Scientist: What surface of the target does this binder cover?

Colleague: A patch of the NinB protein made of helices and neighbouring loops, mixing hydrophobic and charged side chains. The binder is an antibody Fv. All structures and binding effects here are computed, and none has been measured.

Scientist: The target sequence is: MAERISLTLFEPVQAHKAIMTAWAHAKGWLVAGDQRLTLEIRPEKRSDAQNRRLWAMLADISAQVDWYGHKLTAEEWKDVFSASLKRTKVVPGLDGGFVVCGQSTSKMTKAEMCELQELMEAFGAERGVRFTAPEGWQ

The starting design is: VH: EVQLVESGGGLVQPGGSLRLSCAASGFTLRFVDMHWVRQAPGKGLEWVAKIRAFRSETYYADSVKGRFTISADTSKNTAYLQMNSLRAEDTAVYYCSRDEFVPIFGGLIYWGQGTLVTVSS VL: DIQMTQSPSSLSASVGDRVTITCRASQDVDNYLAWYQQKPGKAPKLLIYSASYLYSGVPSRFSGSRSGTDFTLTISSLQPEDFATYYCQQSDDDDPYTFGQGTKVEIK

A model of the two together, with the target as the first chain:
């Protein structure tokens, strides 16, 4: 129900815009009168940055790659790449989609996230994907 | 453009050794499965070996297990097949091949032109 | 190892004929079967993957189908460029891949 907002601050002009966005949400919640809010500003954790970069890359691949006549979502691409790392087969489905053969996991270790990122970088390079820097990343 | 170029074939005596190379370009070898497939003169295709360099995982056909070693050097973007204790039945054209970058369809999409290995006394 | 028994070993046909080639796996390989075309002196080319899907750029006269462990490649109307040798290949599991013995399609 109540959602947590997390925004990255990396440059003063960008940070000002991000804080104004956070204020707009906080204002709405405070007007509703449901509960008190906590504002936290802290250094970015390495795992947060790595996860944000991962999803930015998945979004770029989703937008730019036509996979055997199919446009996959970022979530579908994550499943395809993670299945490839686990040697789980994925085949075309009868409806023109893809079927993940075997079980995929939604959770990854730090090592697995690093390997996934490396795989996606190599895949994107082969296909001429232009990777967009994630918010707060260079 | 993806390109595979085999080299290192030649004439060798039974019991001898050869090392085949597969130079790859247009892609990073590290994250694909590289395969060797051979074809004896006038005969069908026979899968020999595969490697995924990313995990240093190797697989071999029973006919070559213990005698052949597949390897990869990712810094040179090259796969190798070390063939030891060669027999007359190893005489074939050896193709290097690659599956899809995400190797889940099981099809060999890219092929080199092959290099001939002749094992004869 | 999974054995692939391909038949016929050769056939003669005329341009325009419907050609059917079969491949039987010694055990269930699900849909992990590919078909290749090979012309003399050339490397094989992938035609069909996952039993029934045409690879990019392959003409629609080629089709693949599966019934249990029996797989079929069909050329609906043979063209001059289709005279070649055809191979099935299974890639089920992490085990060794295996090819059928091949089917040579010759002009009558």
């Amino acid at each position: 129900m109540a959602e947590r907002i997390s925004l990255t601050l990396f440059e003063p002009v960008q940070a000002h815009k991000a804080i104004m966005t956070a204020w707009a949400h906080a204002k709405g919640w405070l007007v509703a009168g449901d509960q008190r809010l906590t504002l936290e500003i802290r250094p970015e954790k390495r795992s947060d940055a790595q996860n944000r970069r991962l999803w930015a890359m998945l979004a770029d691949i989703s937008a730019q790659v036509d996979w055997y006549g199919h446009k996959l979502t970022a979530e579908e691409w994550k499943d395809v790449f993670s299945a490839s790392l686990k040697r789980t087969k994925v085949v075309p489905g009868l409806d023109g989609g893809f079927v993940v053969c075997g079980q995929s996991t939604s959770k990854m270790t730090k090592a697995e996230m690093c390997e996934l990122q490396e795989l996606m970088e190599a895949f994107g390079a082969e296909r001429g994907v232009r990777f967009t820097a994630p918010e707060g990343w260079q | 453009e993806v390109q595979l170029v085999e080299s290192g074939g030649g004439l060798v005596q039974p019991g001898g050794s050869l090392r085949l190379s597969c130079a790859a370009s247009g892609f990073t070898l590290r994250f694909v499965d590289m395969h060797w497939v051979r074809q004896a003169p006038g005969k069908g295709l026979e899968w020999v070996a595969k490697i995924r360099a990313f995990r240093s995982e190797t697989y071999y056909a029973d006919s070559v297990k213990g005698r052949f070693t597949i390897s990869a050097d990712t810094s040179k973007n090259t796969a190798y097949l070390q063939m030891n204790s060669l027999r007359a039945e190893d005489t074939a054209v050896y193709y290097c091949s690659r599956d899809e970058f995400v190797p889940i369809f099981g099809g060999l999409i890219y092929w080199g032109q092959g290099t001939l290995v002749t094992v004869s006394s | 190892d999974i054995q692939m028994t391909q038949s016929p070993s050769s056939l003669s046909a005329s341009v325009g004929d419907r050609v059917t080639i079969t491949c039987r796996a010694s055990q269930d390989v699900d849909n992990y079967l590919a078909w290749y075309q090979q012309k003399p002196g050339k490397a094989p080319k992938l035609l069909i993957y996952s039993a029934s899907y045409l690879y990019s750029g392959v003409p629609s006269r080629f089709s693949g189908s599966r019934s249990g462990t029996d797989f079929t490649l069909t050329i609906s109307s043979l063209q001059p460029e289709d005279f070649a040798t055809y191979y099935c290949q299974q890639s089920d599991d992490d085990d060794p891949y295996t090819f059928g013995q091949g089917t040579k399609v010759e002009i009558k």

How do we name residues?

Colleague: HC and LC mark the binder's heavy and light chains, and residues without a prefix are the target's. Numbering is sequential along each chain. Each trial mutates the parent, meaning the best design so far.

Scientist: Verdict on HC F105L?

Colleague: Neutral, by prediction. In CDR-H3, the phenylalanine rests against Y68 and F98. Leucine keeps only Y68, suggesting that the F98 contact is dispensable. The parent stays.

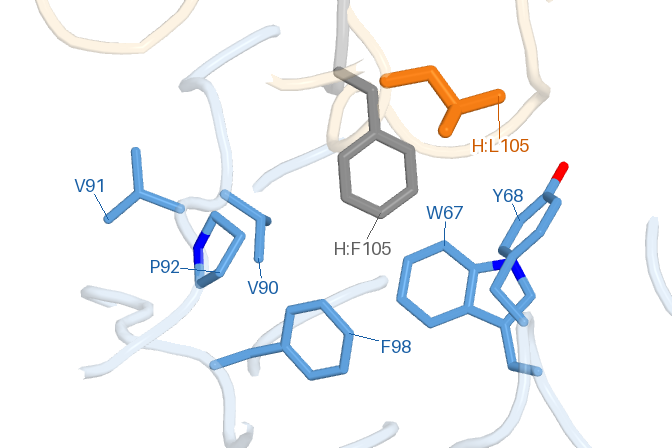
HC F105L near Y68 and F98, with the old side chain gray, the new one orange and target residues blue. Throughout, dashed lines are the polar contacts of just the one model drawn; some don't hold up in repeat predictions, and the text doesn't count them.

Scientist: What's the verdict on HC P103S?

Colleague: Neutral, with predicted binding about the same. This CDR-H3 proline sits against S84, which serine only grazes. The rigid ring seems unnecessary in this parent, but serine offers no advantage, so proline stays.

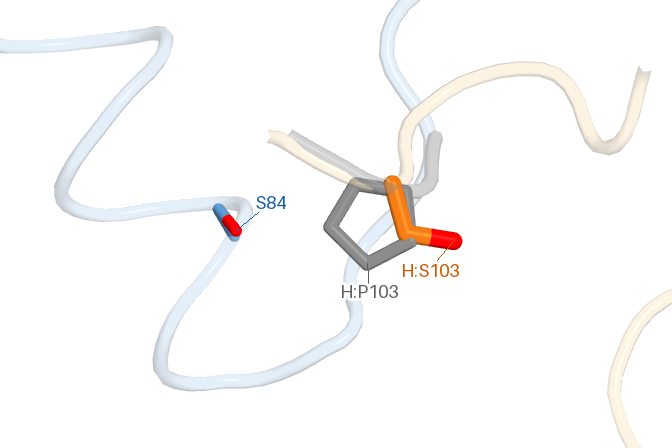
HC P103S beside target S84.

Scientist: I'm worried HC I104P might wreck binding. Should I be?

Colleague: No, it's predicted to enhance it, and this becomes the parent. Isoleucine touches V90, whereas proline meets S84 and R87. Nearby in CDR-H3, HC V102 gains L119 and HC P103 gains W67 and V90, although HC E100 loses W67 and HC R55 loses its hydrogen bond to the L85 backbone. Proline restricts the backbone, so it may favour a loop shape that fits better.

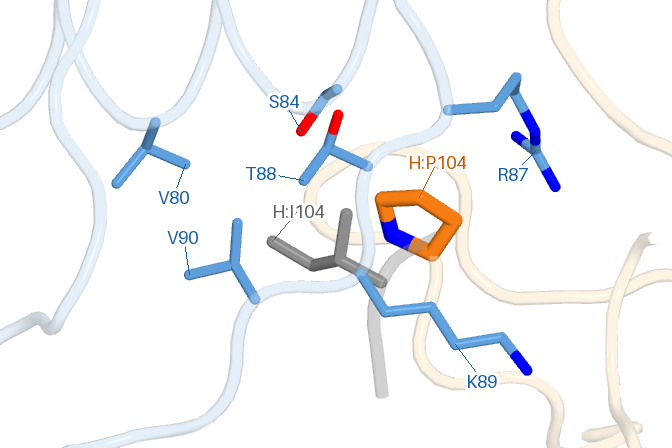
HC I104P with target S84, R87 and V90.

Scientist: Consider HC V102H. Does it raise, lower or preserve binding?

Colleague: It lowers predicted binding sharply, so valine stays. This CDR-H3 valine nestles among F81, S84, L119 and F123. The variant can't be placed reliably, so its contacts are unknown, but histidine is probably too large and polar for that mostly hydrophobic pocket.

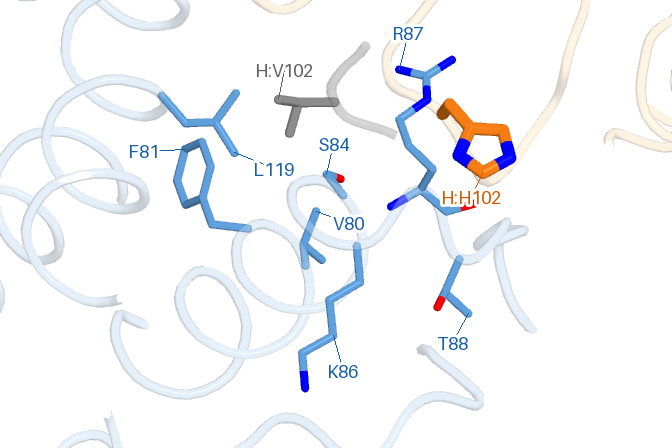
HC V102H overlaid on the parent's pose, near target F81, S84 and L119.

Scientist: Does HC D33I weaken or strengthen the grip?

Colleague: Neither, the modelled grip is essentially unchanged, and the parent stands. The CDR-H1 aspartate forms a salt bridge with R87, while isoleucine simply leans on it. Hydrogen bonds to S84 and R87 appear elsewhere as some CDR-H3 packing disappears, so gains and losses may cancel.

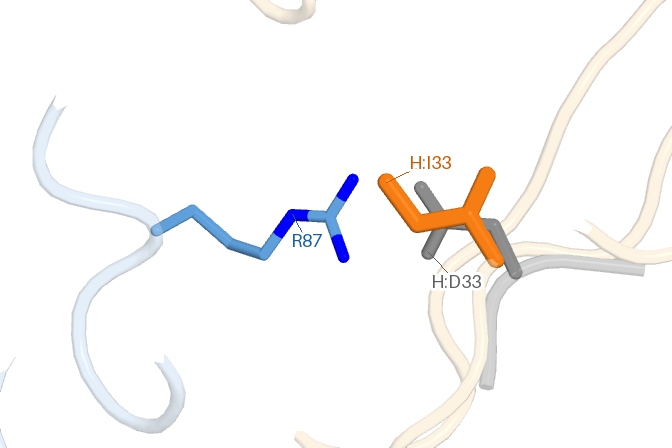
HC D33I beside target R87.

Scientist: Would HC R52W hurt the binder's grip?

Colleague: No, it's predicted to improve it, and the mutation is carried forward. The CDR-H2 arginine lies against R87, positive beside positive. Tryptophan keeps that contact without the charge and also reaches L85. Other contacts shift both ways, including a new hydrogen bond from the HC F101 backbone to S84. Less repulsion and broader packing plausibly both help.

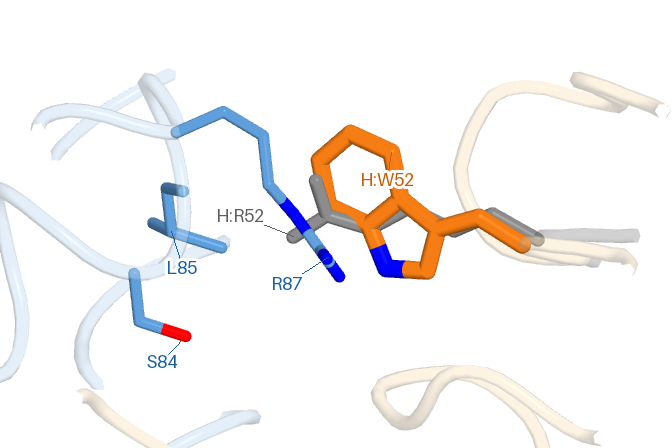
HC R52W with target S84, L85 and R87.

Scientist: Verdict on HC W52V?

Colleague: Detrimental in the prediction, so tryptophan stays. Valine still touches R87 but loses L85, and new polar contacts from HC R30 and HC R55 don't compensate. Being uncharged is apparently only part of the requirement here, with reach mattering too.

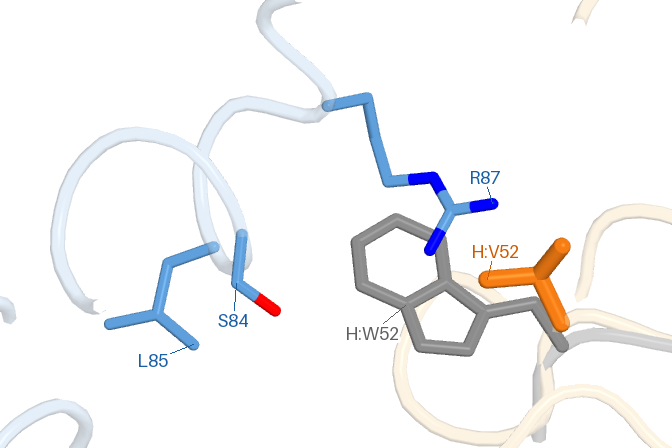
HC W52V with target S84, L85 and R87.

Scientist: What's the verdict on HC F101L?

Colleague: Neutral. Computed binding holds, and the parent is kept. At this CDR-H3 position, leucine retains the backbone hydrogen bond to S84 and the packing against L119, A122 and F123. It loses E126, while HC V102 picks up L119. This helical face doesn't seem to require an aromatic ring.

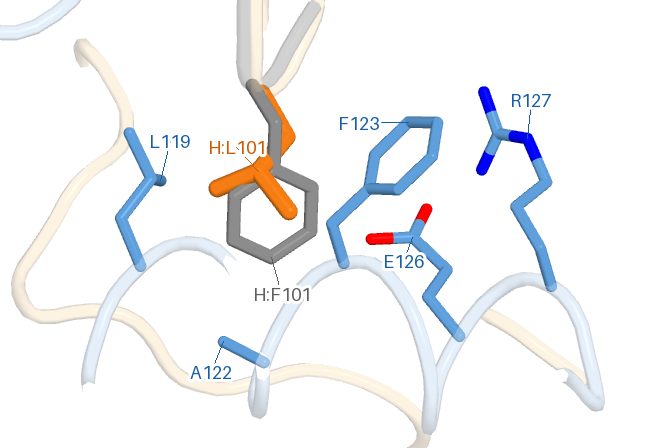
HC F101L facing target L119, A122, F123 and E126.

Scientist: Should I worry that HC F105D might wreck binding?

Colleague: Yes, binding is predicted to worsen, so phenylalanine stays. In the current parent, the ring lies against S84 and R87. Aspartate leaves both for K89, and HC E100 ends up near the like-charged E126. Since leucine is tolerated in the starting design, the position may want hydrophobic bulk, even with positive target residues nearby.

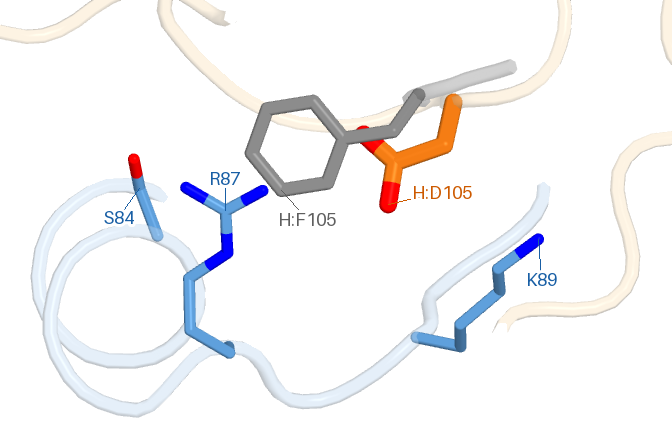
HC F105D with target S84, R87 and K89.

Scientist: Consider HC W52K. Does binding rise, fall or hold?

Colleague: Predicted binding falls steeply, and the mutation is dropped. Lysine gives up tryptophan's packing against L85 and R87 and puts a positive charge back beside R87. HC E100 also loses its packing with Y68. Repulsion on top of lost packing could explain why lysine costs more than valine.

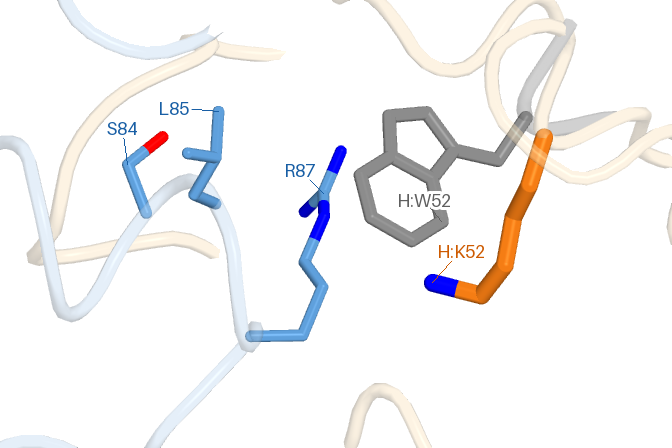
HC W52K with target S84, L85 and R87.

Scientist: Can you tell me whether HC F31W weakens or strengthens the grip?

Colleague: Neither, as modelled, so the parent stays. The CDR-H1 phenylalanine already covers L85, E118 and L119. Tryptophan adds E115, but extending the ring to that charged neighbour brings no evident benefit.

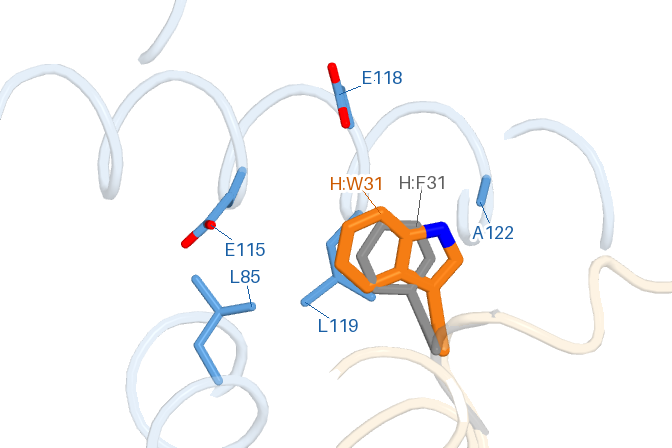
HC F31W among target L85, E115, E118 and L119.

Scientist: Would HC F101M hurt the grip?

Colleague: No, it's expected to improve it, and this becomes the parent. Methionine keeps the backbone hydrogen bond to S84 and the contacts with L119, A122 and F123, while losing E126. HC F27 gains E126 and HC V102 gains L119, though HC E100 now sits near E126's negative charge. Leucine touches the same residues without improving the prediction, so contacts alone don't explain this. Perhaps the flexible, unbranched methionine fits more snugly.

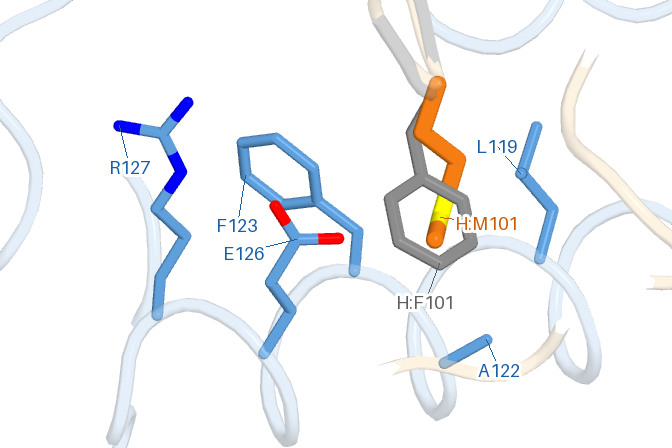
HC F101M facing target L119, A122, F123 and E126.

Scientist: Verdict on HC Y110T?

Colleague: Predicted to be neutral, so it isn't kept. This tyrosine at the end of CDR-H3 only brushes E126, and threonine makes no lasting contact. LC Y49 also loses P92. The position looks peripheral.

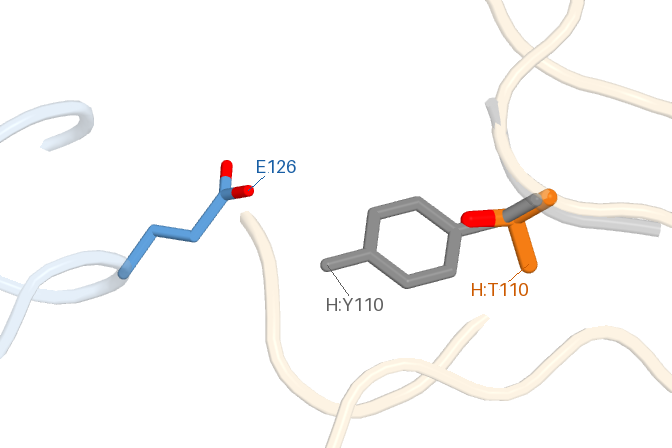
HC Y110T near target E126.

Scientist: What's the verdict on LC Y49V?

Colleague: Neutral, with computed binding much the same. This framework tyrosine touches Y68 and P92, while valine reaches only Y68. Among other shifts, LC Y53 picks up Y68, which may help cover the loss. The parent stands.

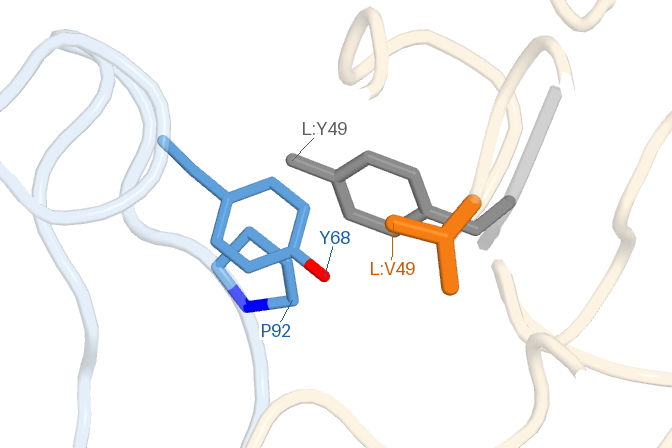
LC Y49V with target Y68 and P92.

Scientist: I'm worried HC R30K might damage binding. Should I be?

Colleague: No, it seems to leave predicted binding alone. Arginine and lysine both form a salt bridge from CDR-H1 to E118, so either positive side chain appears to serve. Arginine stays.

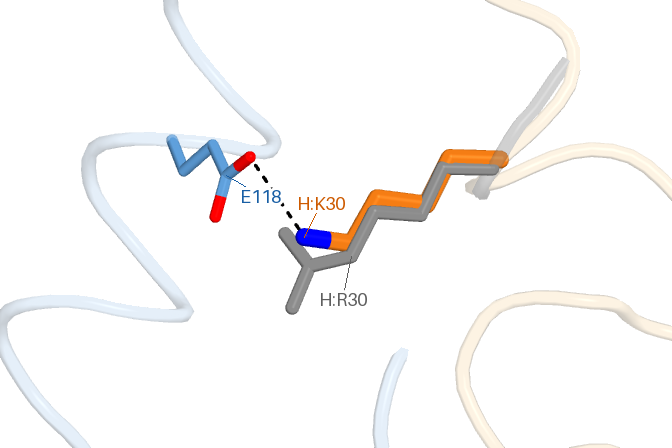
HC R30K beside target E118.

Scientist: Consider LC S91E. Does it raise, lower or preserve binding?

Colleague: Preserves it, by prediction, and serine stays. This CDR-L3 residue hydrogen-bonds to K89 through its backbone, which glutamate does too. Despite the opposite charges, no salt bridge appears, which may be why nothing is gained.

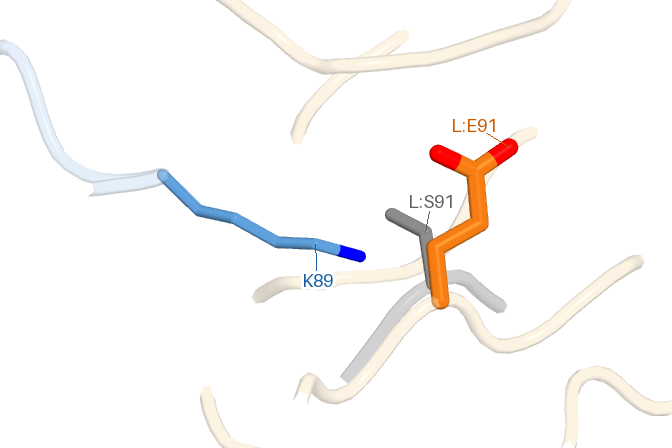
LC S91E beside target K89.

Scientist: Does LC Y53L weaken or strengthen the grip?

Colleague: Neither, the predicted grip is essentially unchanged, and the parent is kept. The CDR-L2 tyrosine lies against P92 and L94 and hydrogen-bonds to the P92 backbone. Leucine holds none of these contacts, and LC Y49 loses P92 as well, so that stretch of target loop seems to contribute little.

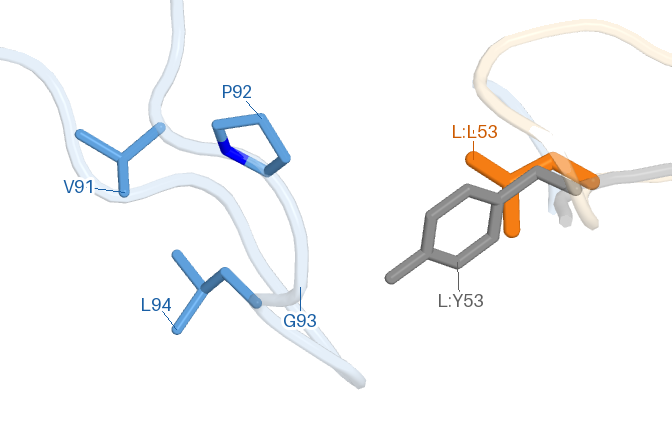
LC Y53L near target P92, G93 and L94.

Scientist: Which design comes out best overall?

Colleague: The one carrying HC I104P, HC R52W and HC F101M. It's predicted to bind far better than the start, with moderate confidence in the modelled interface. Its sequence is: VH: EVQLVESGGGLVQPGGSLRLSCAASGFTLRFVDMHWVRQAPGKGLEWVAKIWAFRSETYYADSVKGRFTISADTSKNTAYLQMNSLRAEDTAVYYCSRDEMVPPFGGLIYWGQGTLVTVSS VL: DIQMTQSPSSLSASVGDRVTITCRASQDVDNYLAWYQQKPGKAPKLLIYSASYLYSGVPSRFSGSRSGTDFTLTISSLQPEDFATYYCQQSDDDDPYTFGQGTKVEIK

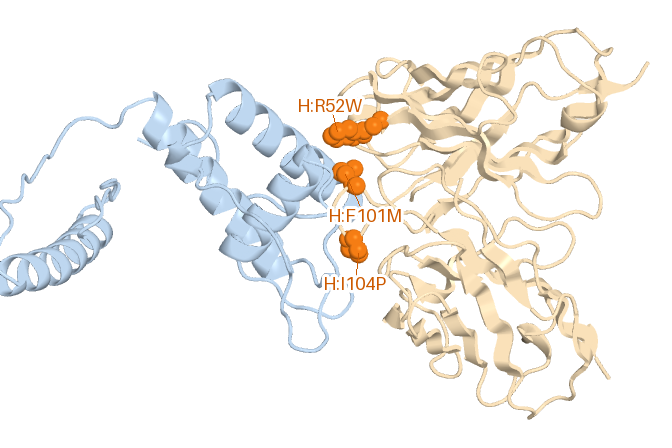
The final complex, with the target pale blue, the binder pale orange, and HC W52, HC M101 and HC P104 as orange spheres.

Scientist: So what does this target want from a binder?

Colleague: The predictions favour a hydrophobic centre supplied by the heavy chain. That means flexible HC M101 against L119, A122 and F123, compact HC V102 in the pocket by F81, and large, uncharged HC W52 across L85 and R87. They also favour hydrophobic bulk at HC 105 and proline at HC 104. That proline ends up against W67, Y68 and P92, so its value may lie more in loop shape than in any one partner.

Around the centre, HC R30, HC R55 and HC R98 pair with E118, E115 and E126, though only the first is probed, and it accepts lysine. The light-chain positions tried are tolerant. The predictions argue against a positive charge or a small side chain like valine at HC 52, histidine at HC 102, and aspartate at HC 105.